# Nanobody mutations at a KDO 8-phosphate phosphatase surface

The nanobody covers a patch of helices and adjoining loops, with both nonpolar and charged side chains, on 3-deoxy-D-manno-octulosonate (KDO) 8-phosphate phosphatase from a Myxococcales bacterium. All structures and outcomes here are computed, and none is a laboratory measurement.

Target sequence: MKTPPFHITRAQVAARASRVRLVLVDNDGTLTDGQCYYTARGEEMKVYSLRDGIGVQLLREAGVETAIVSREASEIAARRAETLKLPYTFLGVENKLEHLAQIEATTGFKRDVMAYMGDDVGDLEIMRALSAVSLVGTPADGHGLLRDHAHFISDKPGGHGAFRAFAEWLLAWRA

Starting nanobody: QVQLVESGGGLVQPGRSLRLSCAASGYSFKYKLLAWYRQAPGKQRELVASIDTYGRTNYADSVKGRFTISRDNGKNTVYLQMNSLKPEDTAVYYCNVVTYNYWGQGTQVTVSS

Modelled complex:
Amino acid sequence: MKTPPFHITRAQVAARASRVRLVLVDNDGTLTDGQCYYTARGEEMKVYSLRDGIGVQLLREAGVETAIVSREASEIAARRAETLKLPYTFLGVENKLEHLAQIEATTGFKRDVMAYMGDDVGDLEIMRALSAVSLVGTPADGHGLLRDHAHFISDKPGGHGAFRAFAEWLLAWRA
Amino acid sequence: QVQLVESGGGLVQPGRSLRLSCAASGYSFKYKLLAWYRQAPGKQRELVASIDTYGRTNYADSVKGRFTISRDNGKNTVYLQMNSLKPEDTAVYYCNVVTYNYWGQGTQVTVSS
């Protein structure tokens, strides 16, 4: 049983999905499984799913851009964004909801065309705000509070195709 | 620590032009989303222009057609060409590496008769 608690209709989902121009996505725990290899020099490696990269390509082919929004100012996340050729990346973001105005200004997109996928409590406020005007999702292993607010809950965990599942779900509603 | 240095500000008459530059040493602008912001006295800081990793630009309505943002990744520099300046363009202008939210110290632009 995974019906969203927000009473959003199928017609509303289709209308919102048709407006999406940008998908904001958390890095750790959403594009990754939340694991990181550490040495005495700090974090060395994160693991990303190639399936999620295909999700980015499918969205781009449909005219939808993707942007990473991360609390961590990670060079690893920056390099992943480079290899995915993302036009926008926002790292070192202490409060994602407060940062949304800067995201709107610098991208030229308004929040009602921004979908969001995140996995933990740091995503809660921005997901609540975007759930009112657009579409939000979480991985199978997303925090319980996010699952209560998500329009889409992937059957895949973070870092294992959860983002691609969200991308395909959004695109399935778009005509 | 990343240090961004703005230059090119000054006092100019209405209708004239200025070119602002922002450079970083030891830090690459390549693959970064870059922007210029400005803050007039008593007002909030506002976006002037942004340029993404593909070179696509976005402008505030108040400066469209007069200002041009550009980047030279080889010189690790972002520019703001400001033409047809008006008194309402008077502000401190800030360079911003949006990707990591790094800010410069700002450069004053004053447009006055």
């Amino acid at each position: 049983m995974k019906t969203p608690p927000f009473h959003i209709t199928r017609a509303q989902v289709a209308a919102r999905a048709s407006r999406v121009r940008l998908v904001l996505v958390d890095n750790d725990g959403t594009l990754t499984d939340g694991q990181c290899y550490y040495t005495a020099r700090g974090e060395e490696m994160k693991v990303y799913s190639l399936r999620d990269g295909i999700g980015v390509q499918l969205l781009r082919e449909a005219g939808v851009e993707t942007a990473i929004v991360s609390r961590e100012a990670s060079e690893i996340a920056a390099r992943r964004a480079e290899t995915l050729k993302l036009p926008y990346t926002f790292l070192g973001v202490e409060n994602k909801l407060e940062h949304l105005a800067q995201i709107e200004a610098t991208t030229g997109f308004k929040r009602d065309v921004m979908a969001y996928m995140g996995d933990d409590v740091g995503d809660l406020e921005i997901m609540r705000a975007l759930s009112a005007v657009s579409l939000v999702g979480t991985p199978a292993d997303g925090h319980g509070l996010l699952r209560d607010h998500a329009h889409f809950i992937s059957d895949k965990p973070g870092g294992h195709g959860a983002f691609r599942a969200f991308a395909e779900w959004l695109l399935a509603w778009r005509a | 620590q990343v240090q961004l240095v703005e230059s090119g500000g000054g006092l100019v008459q209405p209708g004239r032009s200025l070119r602002l530059s922002c450079a970083a040493s030891g830090y690459s602008f390549k693959y970064k989303l870059l922007a210029w912001y400005r803050q007039a006295p008593g007002k909030q800081r506002e976006l002037v222009a942004s340029i993404d990793t593909y070179g696509r630009t976005n402008y505030a309505d108040s400066v469209k057609g007069r200002f041009t943002i550009s980047r030279d990744n080889g010189k690790n520099t972002v520019y703001l060409q400001m033409n047809s300046l008006k008194p309402e363009d008077t502000a401190v202008y800030y360079c911003n590496v949006v990707t990591y939210n790094y800010w410069g110290q700002g450069t004053q632009v004053t447009v006055s008769s």

Numbering is sequential along each chain and follows no antibody scheme. Each candidate is built on, and compared with, the current lead, which is initially the starting nanobody.

## S50R

The S50R mutation severely compromises predicted affinity. In the current lead, CDR2 residue S50 lies against target T106 and hydrogen-bonds to its backbone. The candidate cannot be placed reliably on the target, probably because arginine is too long for a space that suits a small hydroxyl.

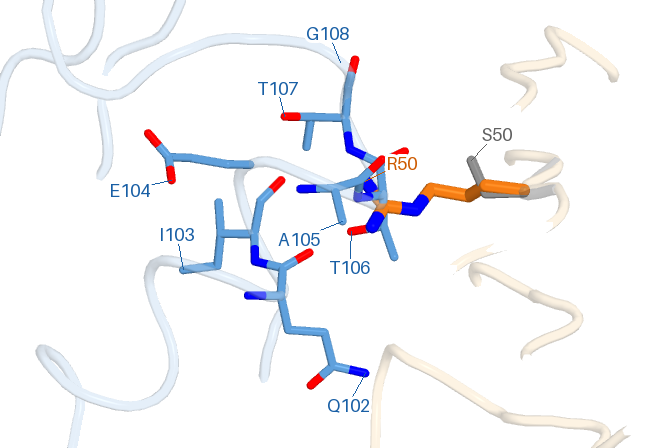
S50R overlaid on the earlier pose near target A105, T106 and T107, with the old side chain gray, the new one orange and target residues blue. Only one of the repeated predictions is pictured each time, with dashes for its possible hydrogen bonds; the description keeps to bonds found in a majority of the models.

## R56P and N58I

The R56P/N58I form is predicted to grip the target far less tightly. In CDR2, R56 forms a salt bridge with target E65, and N58 hydrogen-bonds to the backbone of target A105. Neither replacement side chain can make these bonds, and proline also constrains the loop. The candidate's position is uncertain, and the two effects cannot be separated.

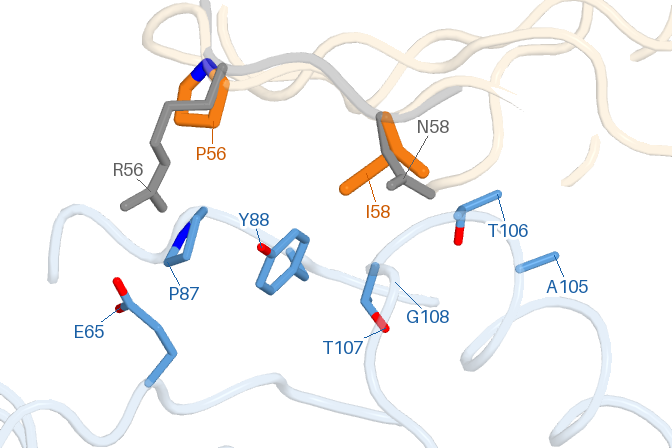
R56P and N58I overlaid on the earlier pose near target E65, A105 and T106.

## V98G

Judged against the current lead, the V98G variant's predicted hold is firmer. CDR3 residue V98 rests on target F90 and T106, whereas glycine only grazes target T89 and F90. Other binder residues take up contact: L33 meets target T106, and framework Y37 hydrogen-bonds to T106 and touches target Q102. Removing the valine apparently lets the surrounding surface seat better. This candidate becomes the current lead.

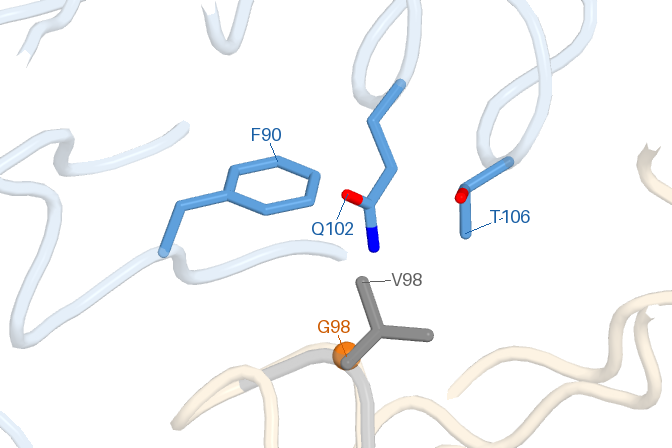
V98G with target F90, Q102 and T106.

## Y31F and D52S

The Y31F/D52S variant shows a gain in computed affinity. CDR1 position 31 stays against target E82, and CDR2 position 52 against target P87 and Y88. Nearby, binder T53 gains a main-chain hydrogen bond with target P87. Binder Y54 picks up target L86 but gives up P87 and its bond to the K85 backbone, while binder Y37 leaves target Q102.

A smaller, uncharged residue at 52 may help CDR2 settle, but neither mutation can be credited alone. Both join G98 in the current lead.

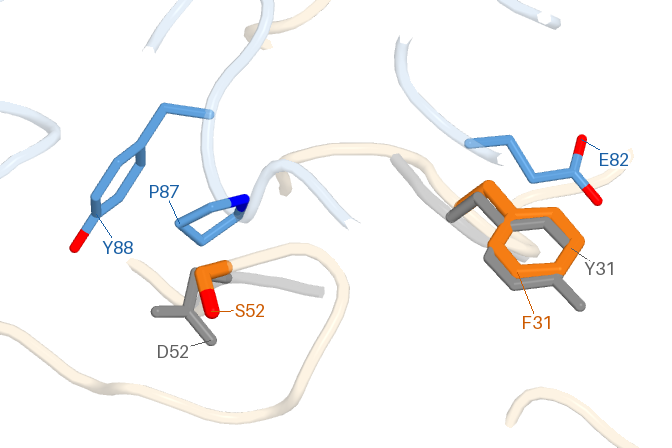
Y31F and D52S with target E82, P87 and Y88.

## N58S

N58S is a predicted downgrade to binding. Binder N58 bonds to the target A105 backbone and leans on target T107, whereas serine only skims the stretch from A105 to G108. It is probably too short to keep the bond, and renewed contact between binder Y37 and target Q102 does not compensate.

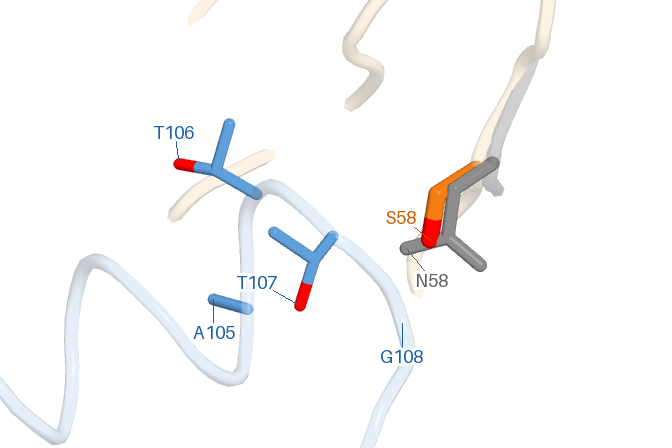
N58S with target A105 through G108.

## N96M

With N96M, predicted binding drops. At the base of CDR3, methionine turns a marginal contact with target Q102 into real packing. Binder Y37 and L47 also pack against target T106, but binder Y54 loses target L86. The added bulk may shift the binder slightly, although the contacts do not clearly explain the loss.

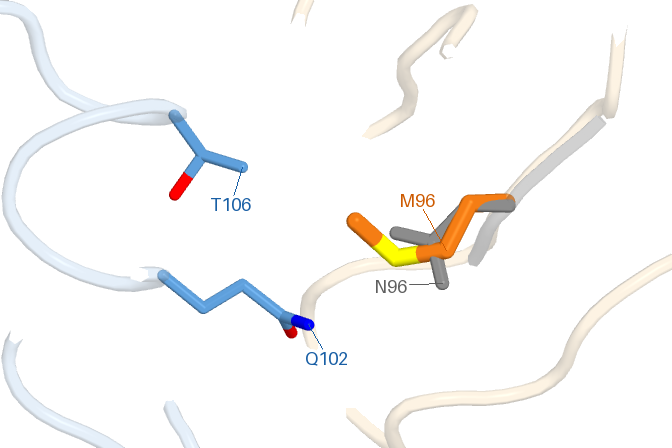
N96M with target Q102 and T106.

## T53S and R56W

The T53S/R56W pair sharply compromises predicted affinity. Binder T53 bonds to the target P87 backbone through both its main chain and its side chain, while R56 now only brushes target Y88 and F109. The candidate has no dependable placement. Serine keeps the hydroxyl but may position it less well, or tryptophan may crowd the edge of the site.

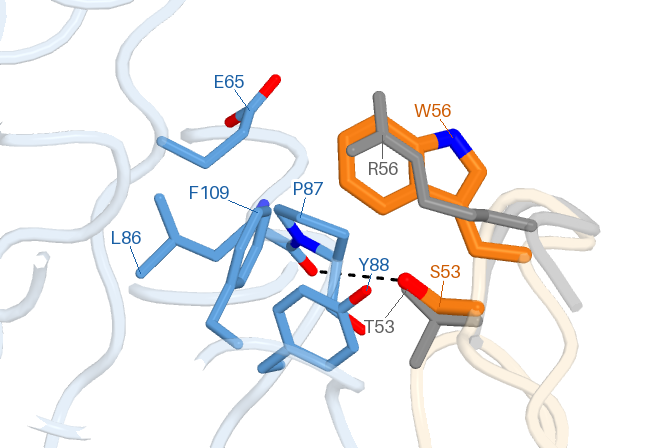
T53S and R56W with target P87, Y88 and F109.

## T53D and T99V

The T53D/T99V form is expected to grip much less tightly, and its binding geometry is unresolved. Aspartate at 53 cannot donate a side-chain hydrogen bond to the target P87 backbone as threonine can. CDR3 residue T99 rests on target T89 and pairs its main chain with target L91. Valine has a similar shape but lacks the hydroxyl, so either mutation could contribute.

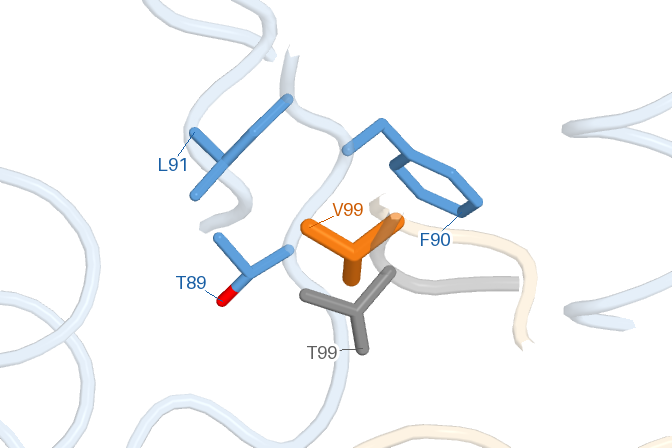
T99V overlaid on the earlier pose near target T89, F90 and L91.

## N58M and Y100L

Against the current lead, the N58M/Y100L variant's modelled hold is far looser. CDR3 residue Y100 lies on target A73 and L91 and hydrogen-bonds to target E75. Leucine cannot make that bond, and methionine at 58 lacks the amide that reaches the target A105 backbone. No trustworthy complex emerges, plausibly because both polar attachments are removed together.

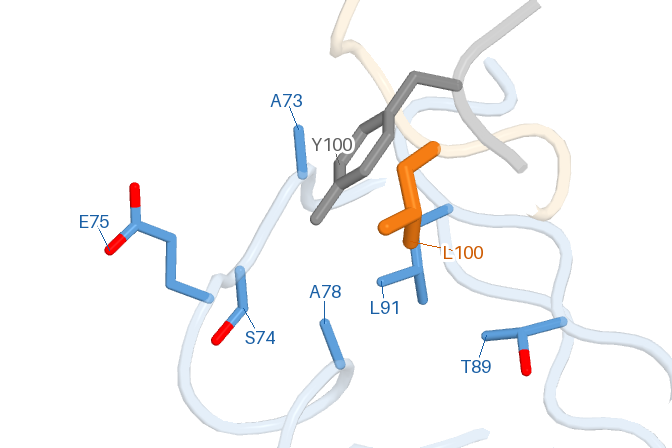
Y100L with target A73, E75 and L91.

## Y100R

Variant Y100R shows a large loss in computed affinity. Arginine still contacts target A73 and L91, and it replaces the hydrogen bond to target E75 with a salt bridge. These contacts alone do not account for the result. A rigid aromatic ring may cover this nonpolar patch better than a flexible, charged chain does.

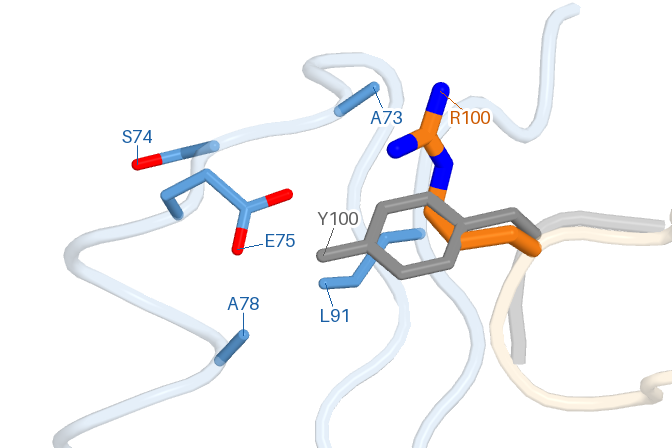
Y100R with target A73, E75 and L91.

## Y54K

Y54K amounts to a downgrade in predicted binding. The CDR2 tyrosine sits against target K85 and L86. Lysine instead touches target P87 and forms a salt bridge with target E65, but it also approaches the positively charged target R60. Repulsion and lost ring packing probably outweigh both the bridge and the new contacts of binder R56 with target Y88, T107 and F109.

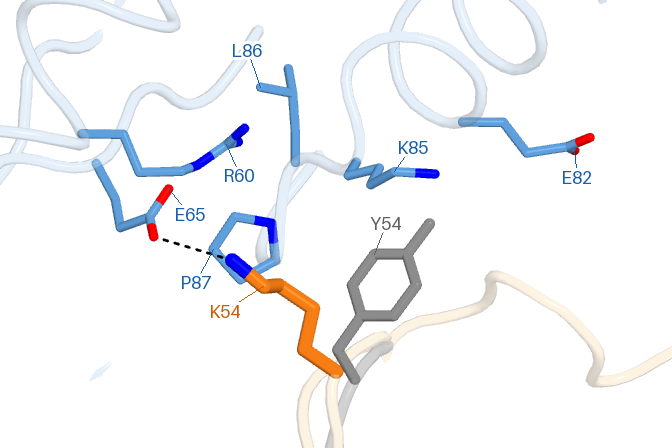
Y54K with target R60, E65, K85, L86 and P87.

## N58Q and N101E

Given N58Q and N101E, predicted binding falls steeply, and the candidate finds no reliable orientation. CDR3 residue N101 lies against target H99 and hydrogen-bonds to target Q102, while binder N58 bonds to the target A105 backbone. Both replacements are one carbon longer, and glutamate adds a charge. Either may misplace a closely fitted polar group.

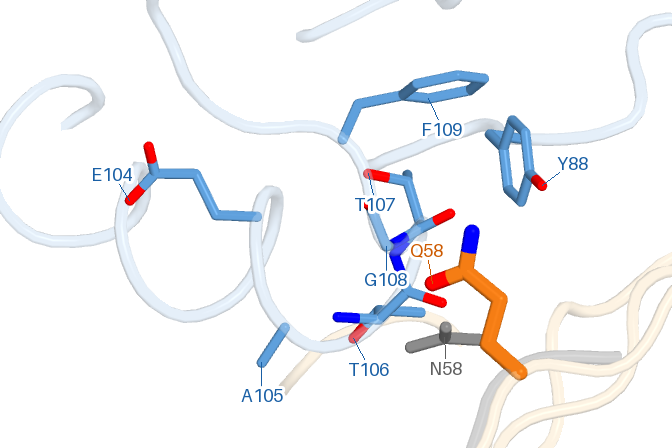
N58Q overlaid on the earlier pose near target A105, T106 and T107.

## F31S and S52D

The F31S/S52D pair compromises predicted affinity. Serine at 31 adds a hydrogen bond to target E82, and aspartate at 52 keeps contact with target P87 and Y88. However, binder T53 loses its main-chain bond with P87, and binder Y54 returns from target L86 to P87 and the K85 backbone.

This undoes the CDR2 rearrangement seen with Y31F/D52S, suggesting that position 52 influences it. The loss of the ring at 31 may also lower predicted affinity.

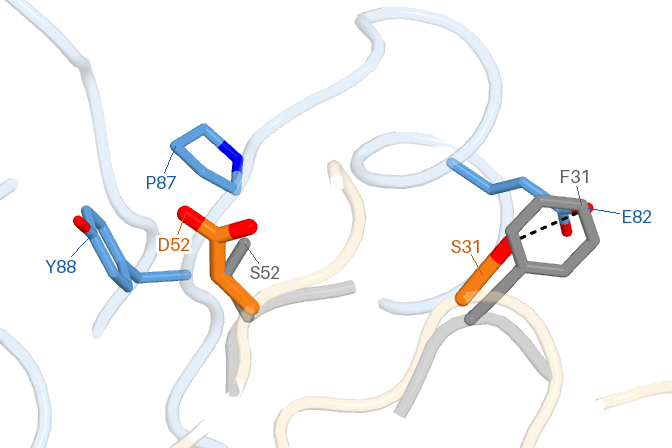
F31S and S52D with target E82, P87 and Y88.

## L33I

The L33I form is predicted to grip about as tightly as the current lead. In CDR1, isoleucine keeps leucine's contacts with target Y88 and F90 but loses target T106. Binder R56 meanwhile bonds to target Y88 and the T107 backbone and meets target F109. The aromatic patch seems to accept either aliphatic shape, and the current lead retains L33.

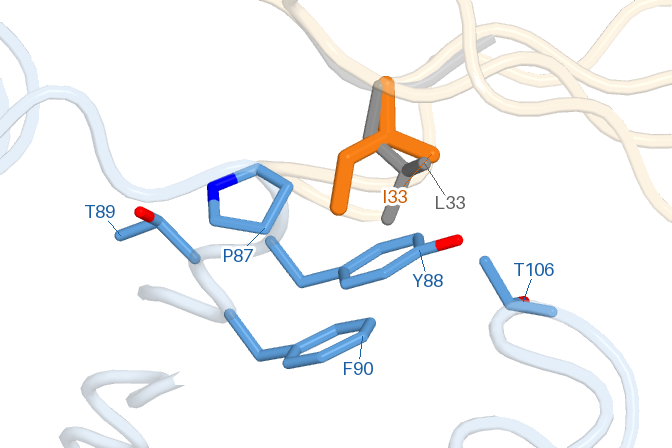
L33I with target Y88, F90 and T106.

## N101Q

Compared with the current lead, the N101Q variant's predicted hold is much looser. Glutamine preserves both the contact with target H99 and the hydrogen bond to target Q102, while binder Y54 loses target L86. So small a change in contacts does not explain the size of the effect. The longer side chain may strain the fit.

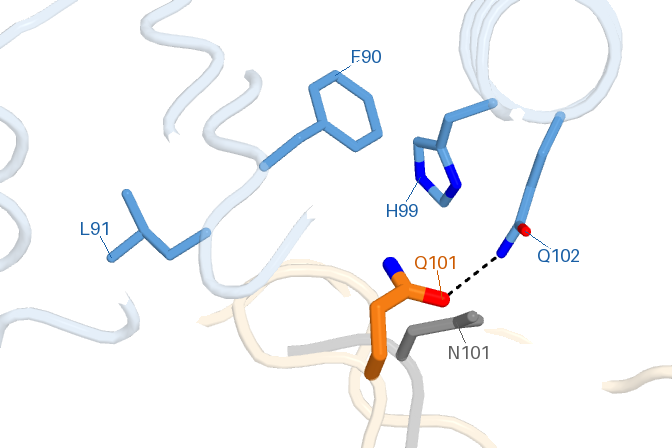
N101Q with target H99 and Q102.

## F31K

Variant F31K shows a loss in computed affinity. Lysine lies against target E82, as phenylalanine does, but forms no salt bridge despite the opposite charges. Together with the serine-containing candidate, this suggests that a broad ring serves position 31 better than a polar partner for E82.

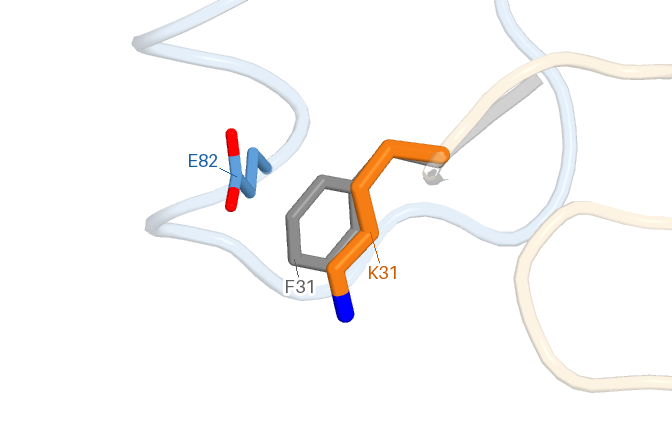
F31K with target E82.

## N96I and T99A

The N96I/T99A pair is a major predicted downgrade, with no credible placement on the target. Isoleucine puts a branched, nonpolar group where binder N96 lightly touches target Q102. Alanine removes much of the side chain that binder T99 rests on target T89, which could also unsettle the main-chain bond to target L91. Their individual contributions are unknown.

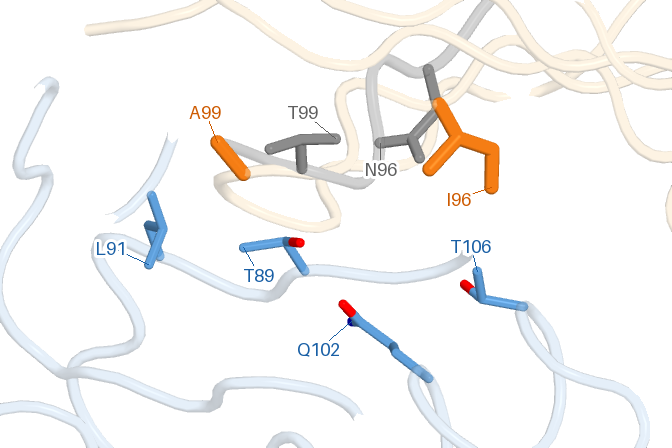
N96I and T99A with target T89, L91 and Q102.

## T53E and Y100T

With T53E and Y100T, predicted binding drops sharply, and the arrangement of the complex is uncertain. Glutamate puts a negative charge where binder T53 bonds to the target P87 backbone. Threonine at 100 is probably too short to cover target A73 and L91 and reach target E75. Either mutation could be responsible.

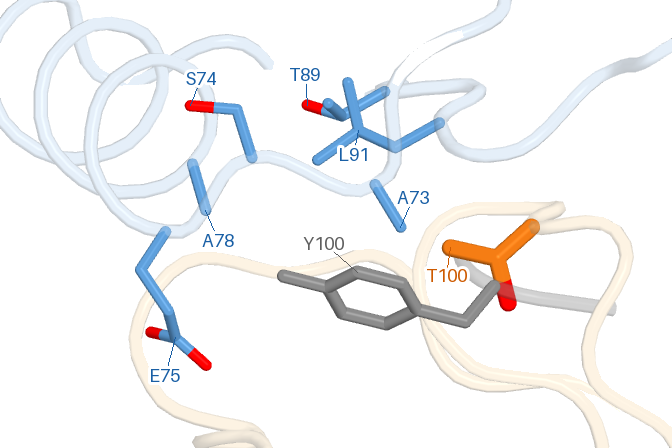
Y100T with target A73, E75 and L91.

## The best design

The best design carries Y31F, D52S and V98G. Its predicted binding is far stronger than that of the starting nanobody, and its interface is modelled with confidence.

Final nanobody: QVQLVESGGGLVQPGRSLRLSCAASGYSFKFKLLAWYRQAPGKQRELVASISTYGRTNYADSVKGRFTISRDNGKNTVYLQMNSLKPEDTAVYYCNVGTYNYWGQGTQVTVSS

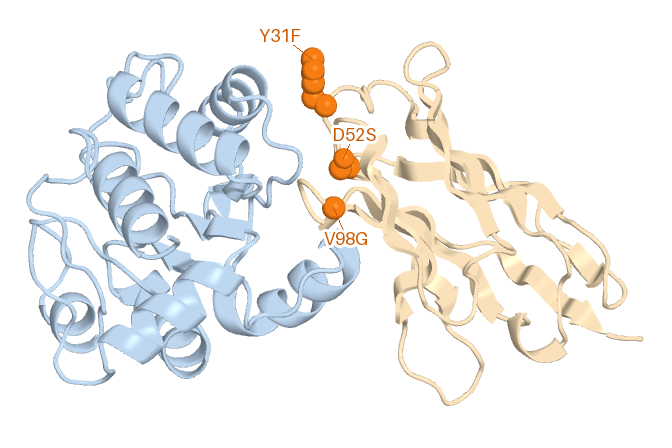
The whole final complex, with the target pale blue, the binder pale orange and side chains that differ from the start as orange spheres.

## What this target wants from a binder

The predictions favor short polar residues along the target's exposed backbone: binder S50 at target T106, N58 at A105, T53 at P87 and T99 in a main-chain pairing with L91. The evidence for T53 and T99 comes only from paired mutations. Binder N101 suits target H99 and Q102, where even glutamine is poorly tolerated.

Aromatic residues are favored at binder 31 against target E82, at 54 against K85 and L86, and at 100 across A73 and L91, with a hydroxyl for E75. Binder 33 accepts leucine or isoleucine over target Y88 and F90. Glycine at binder 98 appears to let L33 and Y37 reach target T106, and serine at 52 is favored in combination with F31.

The predictions argue against extra bulk at binder 50, 96 and 101, shortening N58, and replacing the interface rings with lysine or arginine. On this surface, a new salt bridge or added contact does not by itself improve predicted binding.